Interviewer: The target is a phage head closure protein from Eubacteriales, with this sequence: MWCDTLELGKLEIAVNDNGVEEETITTREVFCNEKSVTTNEYYQSSQNGNEIKIIFEVKQIDYEKEQFVLYENETYKIIRTYKTNSEDIELHCALKEGLA

The starting minibinder is: SMEERRLRYLEYFRQFKAVFKEYREEGGKDETERSEKMILGKFYDALESGNFDEVYREIRSQPIANSLKNRLIAKAAELAEKNRRDQ

Designer: All structures here are computed models, and all binding outcomes are predictions rather than measurements.

Interviewer: Does the binder mutation Leu40Ser improve predicted binding?

Designer: No, it is a regression. Leu40, in helix 2, rests against the target's Cys3, and with serine the binder has no reliable docking position. A small polar side chain probably cannot replace that hydrophobic contact.

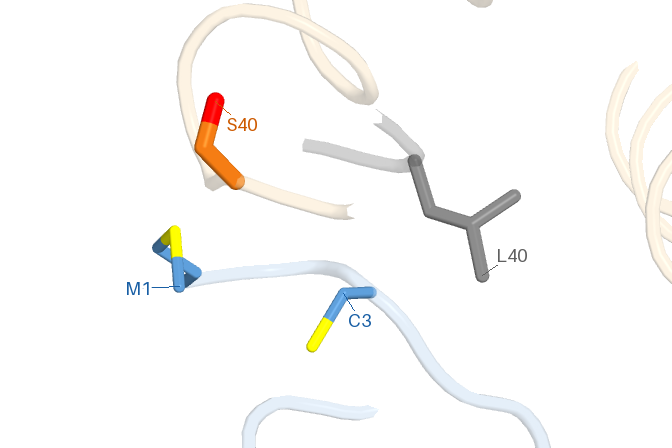
Leu40Ser laid onto the earlier design's pose, with the old side chain gray, the new one orange, and target Met1 and Cys3 blue. The close-ups each come from a single predicted structure, whose polar contacts are dashed; the text follows the consensus of the predictions, so the two can differ.

Interviewer: Is predicted binding lower or higher after Phe13Val?

Designer: Lower. From helix 1, Phe13 covers the target's Cys3, Asp4, Thr5 and Phe31. Valine is presumably too short to span that patch, and the modeled complex becomes uncertain.

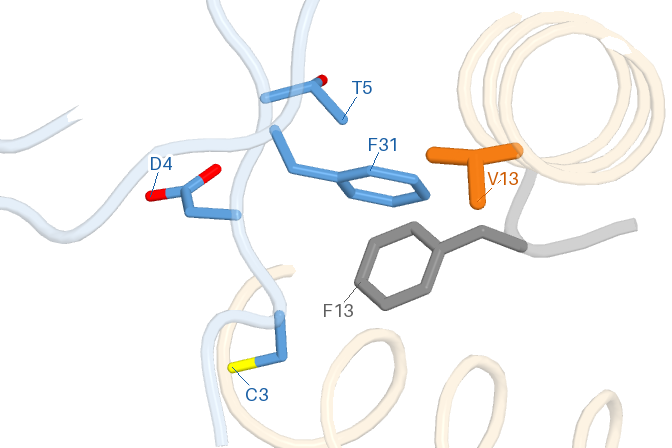
Phe13Val with target Cys3, Asp4, Thr5 and Phe31.

Interviewer: Is Lys17Leu expected to be a poorer binder than the running best?

Designer: Yes, poorer. Lys17 in helix 1 forms a salt bridge with the target's Asp4. Leucine has no charge to offer, which may be why this variant finds no convincing placement.

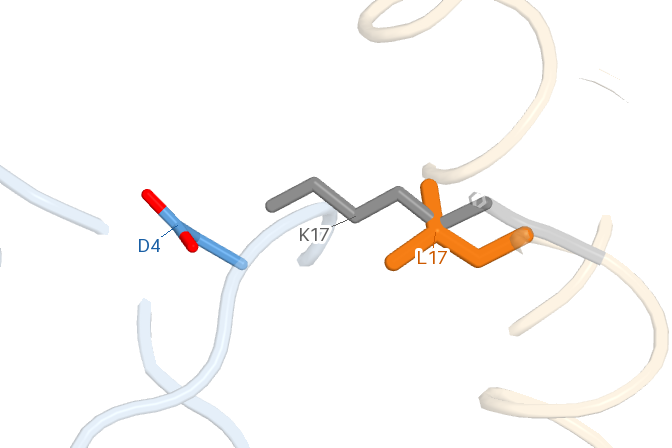
Lys17Leu with target Asp4.

Interviewer: True or false: Arg6Trp+Leu10Met changes predicted binding very little.

Designer: False; it deteriorates. In helix 1, Arg6 pairs with the target's Asp62, while Leu10 lies against its Glu29, Val30 and Phe31. The variant cannot be placed with confidence. Losing the charge pair could matter, but the two mutations' effects cannot be separated.

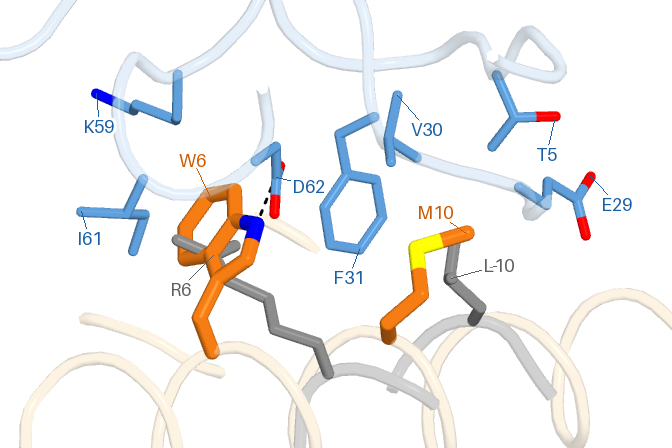
Arg6Trp+Leu10Met with target residues including Glu29, Val30, Phe31 and Asp62.

Interviewer: Does Arg71Thr+Asp86Glu represent an improvement?

Designer: No; predicted binding is neither better nor worse. Both positions are in helix 4 and make no lasting target contact before or after. The starting design remains the running best.

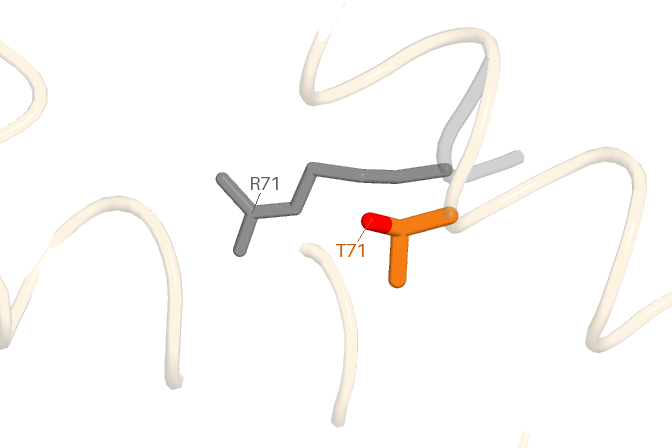
Arg71Thr, with no target residue near enough to draw.

Interviewer: Is binding lower or higher after Glu31Leu+Ile64Leu?

Designer: Higher, in the prediction, so both mutations carry forward. Neither of these binder loop positions steadily touches the target, with the old side chains or the new. Elsewhere, the binder's Glu3 loses a salt bridge to the target's Arg28. The contacts don't explain the gain.

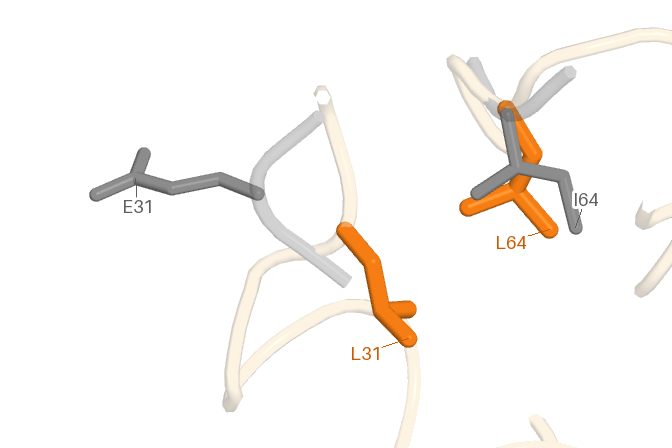
Glu31Leu+Ile64Leu, with no target residue near enough to draw.

Interviewer: Is Tyr9Met a poorer binder than that new running best?

Designer: No, it is predicted to be better, and it is kept. Both side chains reach from helix 1 to the target's Phe31. Nearby, the binder's Arg6 gives up a backbone hydrogen bond to target Glu29, escapes the like charge of target Arg28, and gains packing against target Ile61 and a salt bridge to Asp62. The binder's Lys37 loses its bridge to target Glu34. Flexible methionine may let the helix settle more favorably.

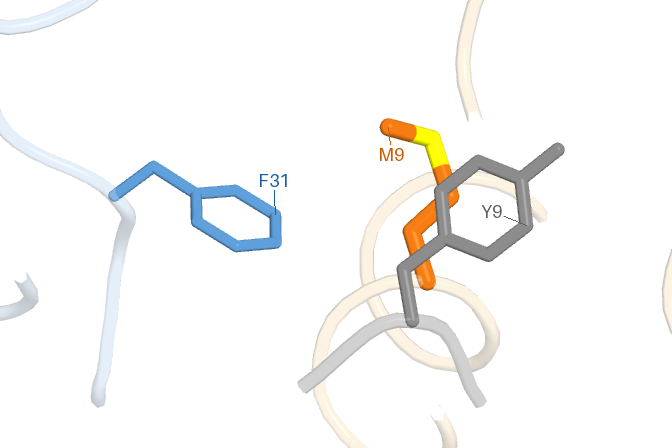
Tyr9Met with target Phe31.

Interviewer: True or false: Met9Tyr+Phe13His makes little difference.

Designer: False; predicted binding deteriorates sharply. The restored tyrosine still meets the target's Phe31. His13 touches that ring too, but loses Phe13's contacts with target Cys3 and Thr5, and the binder's Arg6 leaves target Ile61. Undoing Met9 probably costs something, and the smaller, more polar histidine may add to it.

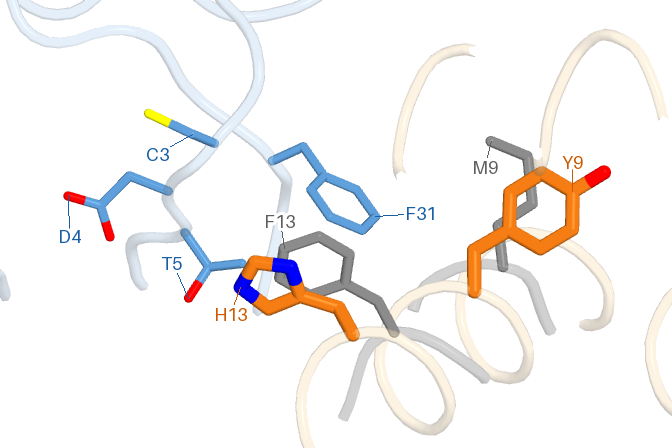
Met9Tyr+Phe13His with target Cys3, Asp4, Thr5 and Phe31.

Interviewer: Does Arg6Lys improve on the running best?

Designer: No, it is a predicted regression. Lysine preserves the salt bridge to the target's Asp62 but loses the packing against its Ile61, although the binder's Phe13 picks up target Asp4. Charge alone seems insufficient here; arginine's broad, flat end probably supplies useful surface as well.

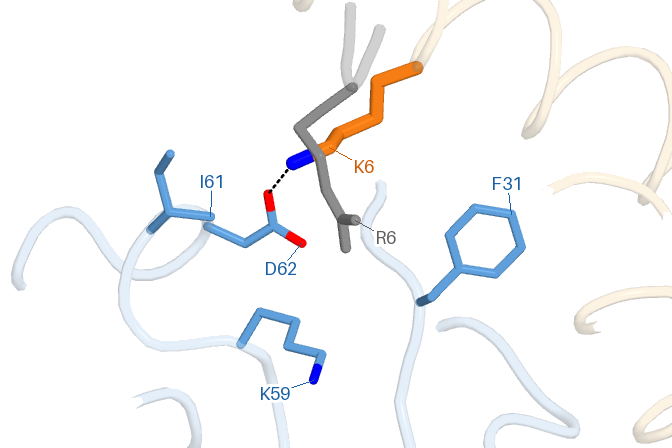
Arg6Lys with target Phe31, Lys59, Ile61 and Asp62.

Interviewer: Is modeled binding lower or higher after Glu4Ala+Gln15Arg?

Designer: Neither; it is essentially the same. The pair makes helix 1 more positive, but neither position consistently engages the target in either design. It is not carried forward.

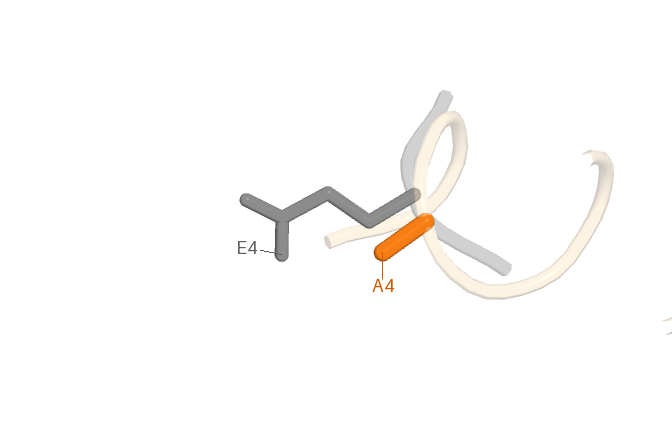
Glu4Ala, with no target residue near enough to draw.

Interviewer: Is Leu10Phe+Phe13Ile a poorer binder than the running best?

Designer: Yes, it is predicted to be far poorer. Leu10 and Phe13 both lean on the target's Phe31, with Leu10 also reaching its Glu29, and Phe13 its Cys3 and Thr5. The variant yields no trustworthy complex. Both replacements are hydrophobic, which suggests that shape matters, though neither can be blamed alone.

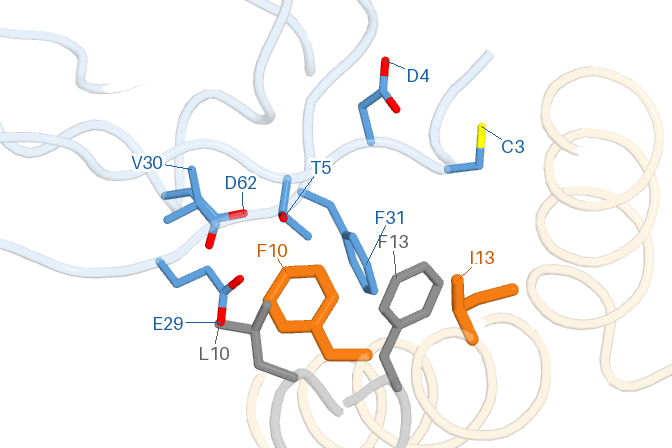
Leu10Phe+Phe13Ile with target residues including Cys3, Thr5, Glu29 and Phe31.

Interviewer: True or false: Asp53Ser leaves binding much as it is.

Designer: False; computed binding worsens. Neither residue at this helix 3 position holds a target contact. Yet the binder's Arg6 leaves the target's Ile61 and Asp62 for the backbone of its Glu29, near its positive Arg28. The effect appears indirect, and the contacts don't reveal how it arises.

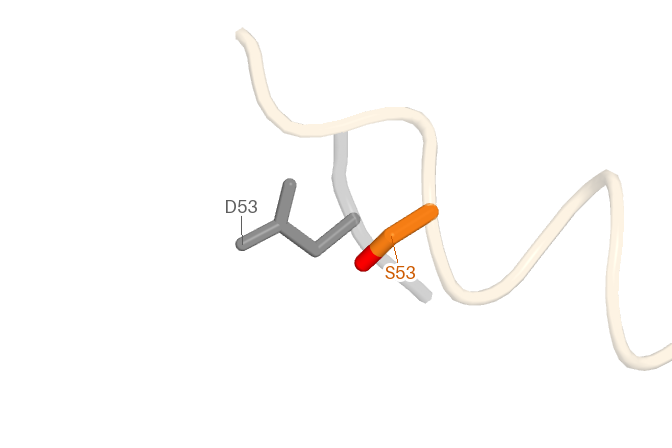
Asp53Ser, with no target residue near enough to draw.

Interviewer: Does Glu3Lys represent an improvement in binding?

Designer: Yes, a predicted improvement, and it joins the running best. Glu3, early in helix 1, only grazes the target's Glu64, whereas lysine forms a salt bridge with it. Replacing a like charge with an opposite one plausibly accounts for the gain.

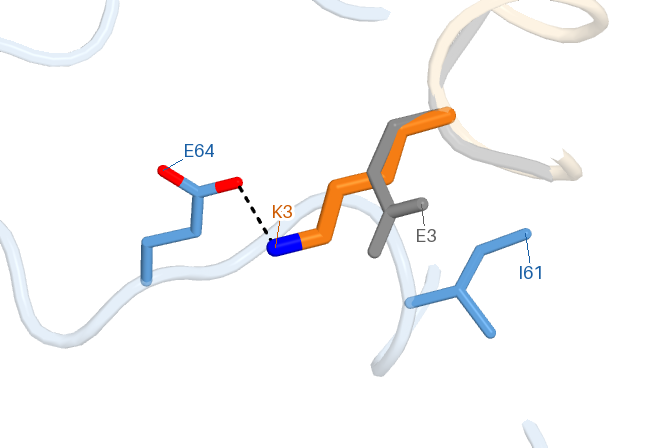
Glu3Lys with target Ile61 and Glu64.

Interviewer: Is predicted binding lower or higher after Ala18Glu?

Designer: Neither, so alanine stays. This helix 1 position has no stable target contact with either side chain, and the added charge apparently has little to act on.

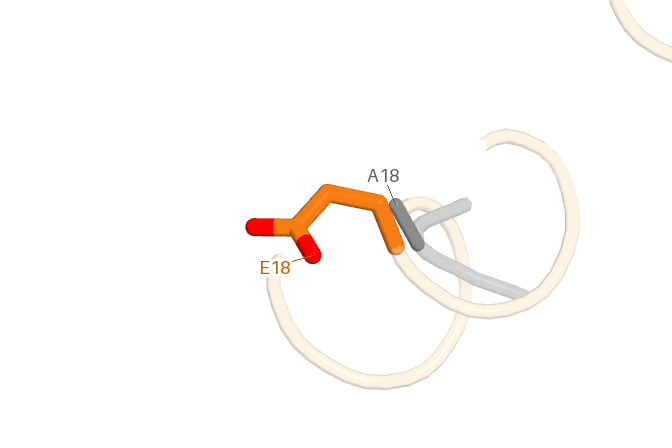
Ala18Glu, with no target residue near enough to draw.

Interviewer: Is Leu10Val+Tyr44Met expected to bind more poorly than the running best?

Designer: Yes, much more poorly. Valine retains leucine's contacts with the target's Glu29 and Phe31. In helix 2, however, Tyr44 sits against the target's Trp2 and Phe31, and methionine holds neither. The binder's Leu40 also loses target Cys3, while its Arg6 adds packing against target Lys59 and Asp62. I suspect the missing aromatic ring, but no variant isolates it.

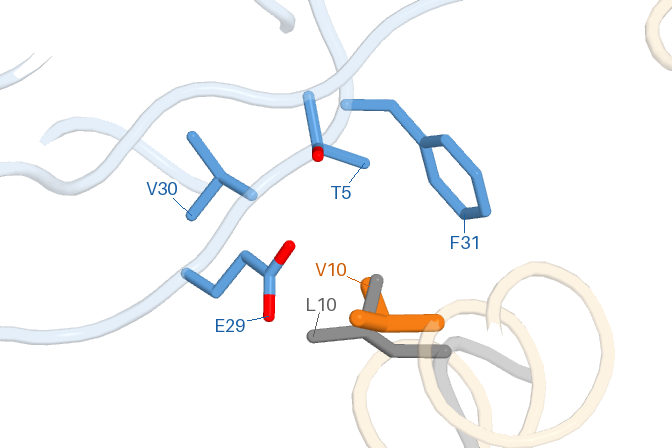
Leu10Val with target Thr5, Glu29, Val30 and Phe31.

Interviewer: True or false: Leu40Trp changes binding very little.

Designer: False; predicted binding falls steeply. Tryptophan keeps the contact with the target's Cys3, reaches its Phe31 and hydrogen bonds to its Trp2 backbone. The binder's Arg6 and Leu10 gain contacts too, but its Phe13 loses target Cys3 and its Met38 loses target Met1. The bulky ring may displace its neighbors. Since serine also fares worse, this site seems to suit a medium-sized hydrophobic residue.

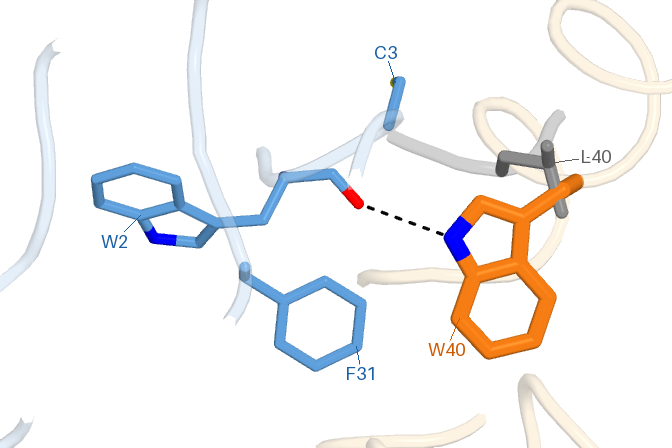
Leu40Trp with target Trp2, Cys3 and Phe31.

Interviewer: Does Met2Arg improve predicted binding?

Designer: No; it is about equivalent, and methionine stays. From the binder's N-terminal loop, both residues touch the target's Ile61. Arginine's long hydrocarbon stem may stand in for methionine.

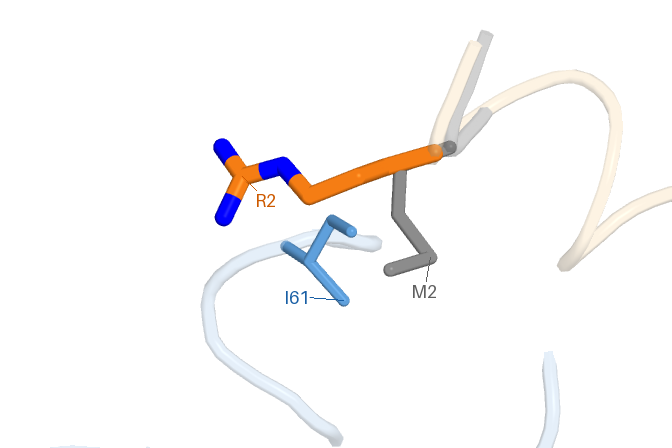
Met2Arg with target Ile61.

Interviewer: Which design ranks best overall?

Designer: The one carrying Glu3Lys+Tyr9Met+Glu31Leu+Ile64Leu. It is predicted to bind far better than the start, with a confidently modeled interface. Its sequence is: SMKERRLRMLEYFRQFKAVFKEYREEGGKDLTERSEKMILGKFYDALESGNFDEVYREIRSQPLANSLKNRLIAKAAELAEKNRRDQ

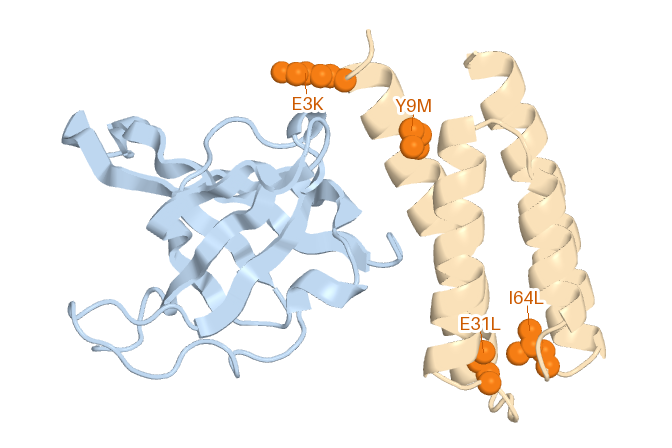
The whole final complex, with the target pale blue, the binder pale orange, and side chains that differ from the start as orange spheres.

Interviewer: What does this target want from a binder?

Designer: The predictions favor a closely fitted hydrophobic face over the target's Phe31 and N-terminal residues. The binder's Met9, Leu10, Phe13 and Tyr44 surround that ring, with Tyr44 also meeting target Trp2. Its Phe13, Lys37 and Leu40 cover target Cys3, and its Met38 meets target Met1. Single mutations support methionine over tyrosine at 9, a large aromatic ring over valine at 13, and leucine's intermediate size at 40. The case for Leu10 and Tyr44 rests on paired mutations, as does the unexplained benefit of the loop leucines at 31 and 64.

Around that face, the predictions favor positive binder residues opposite the target's acids: Lys3 with Glu64, Arg14 with Glu29, and Arg6 with Asp62, where arginine also packs against target Ile61. Lys17 is preferred to leucine, although its bridge to target Asp4 is absent from the final model. The predictions argue against removing those charges, shrinking the central hydrophobic side chains or overfilling position 40, even when a larger residue adds contacts.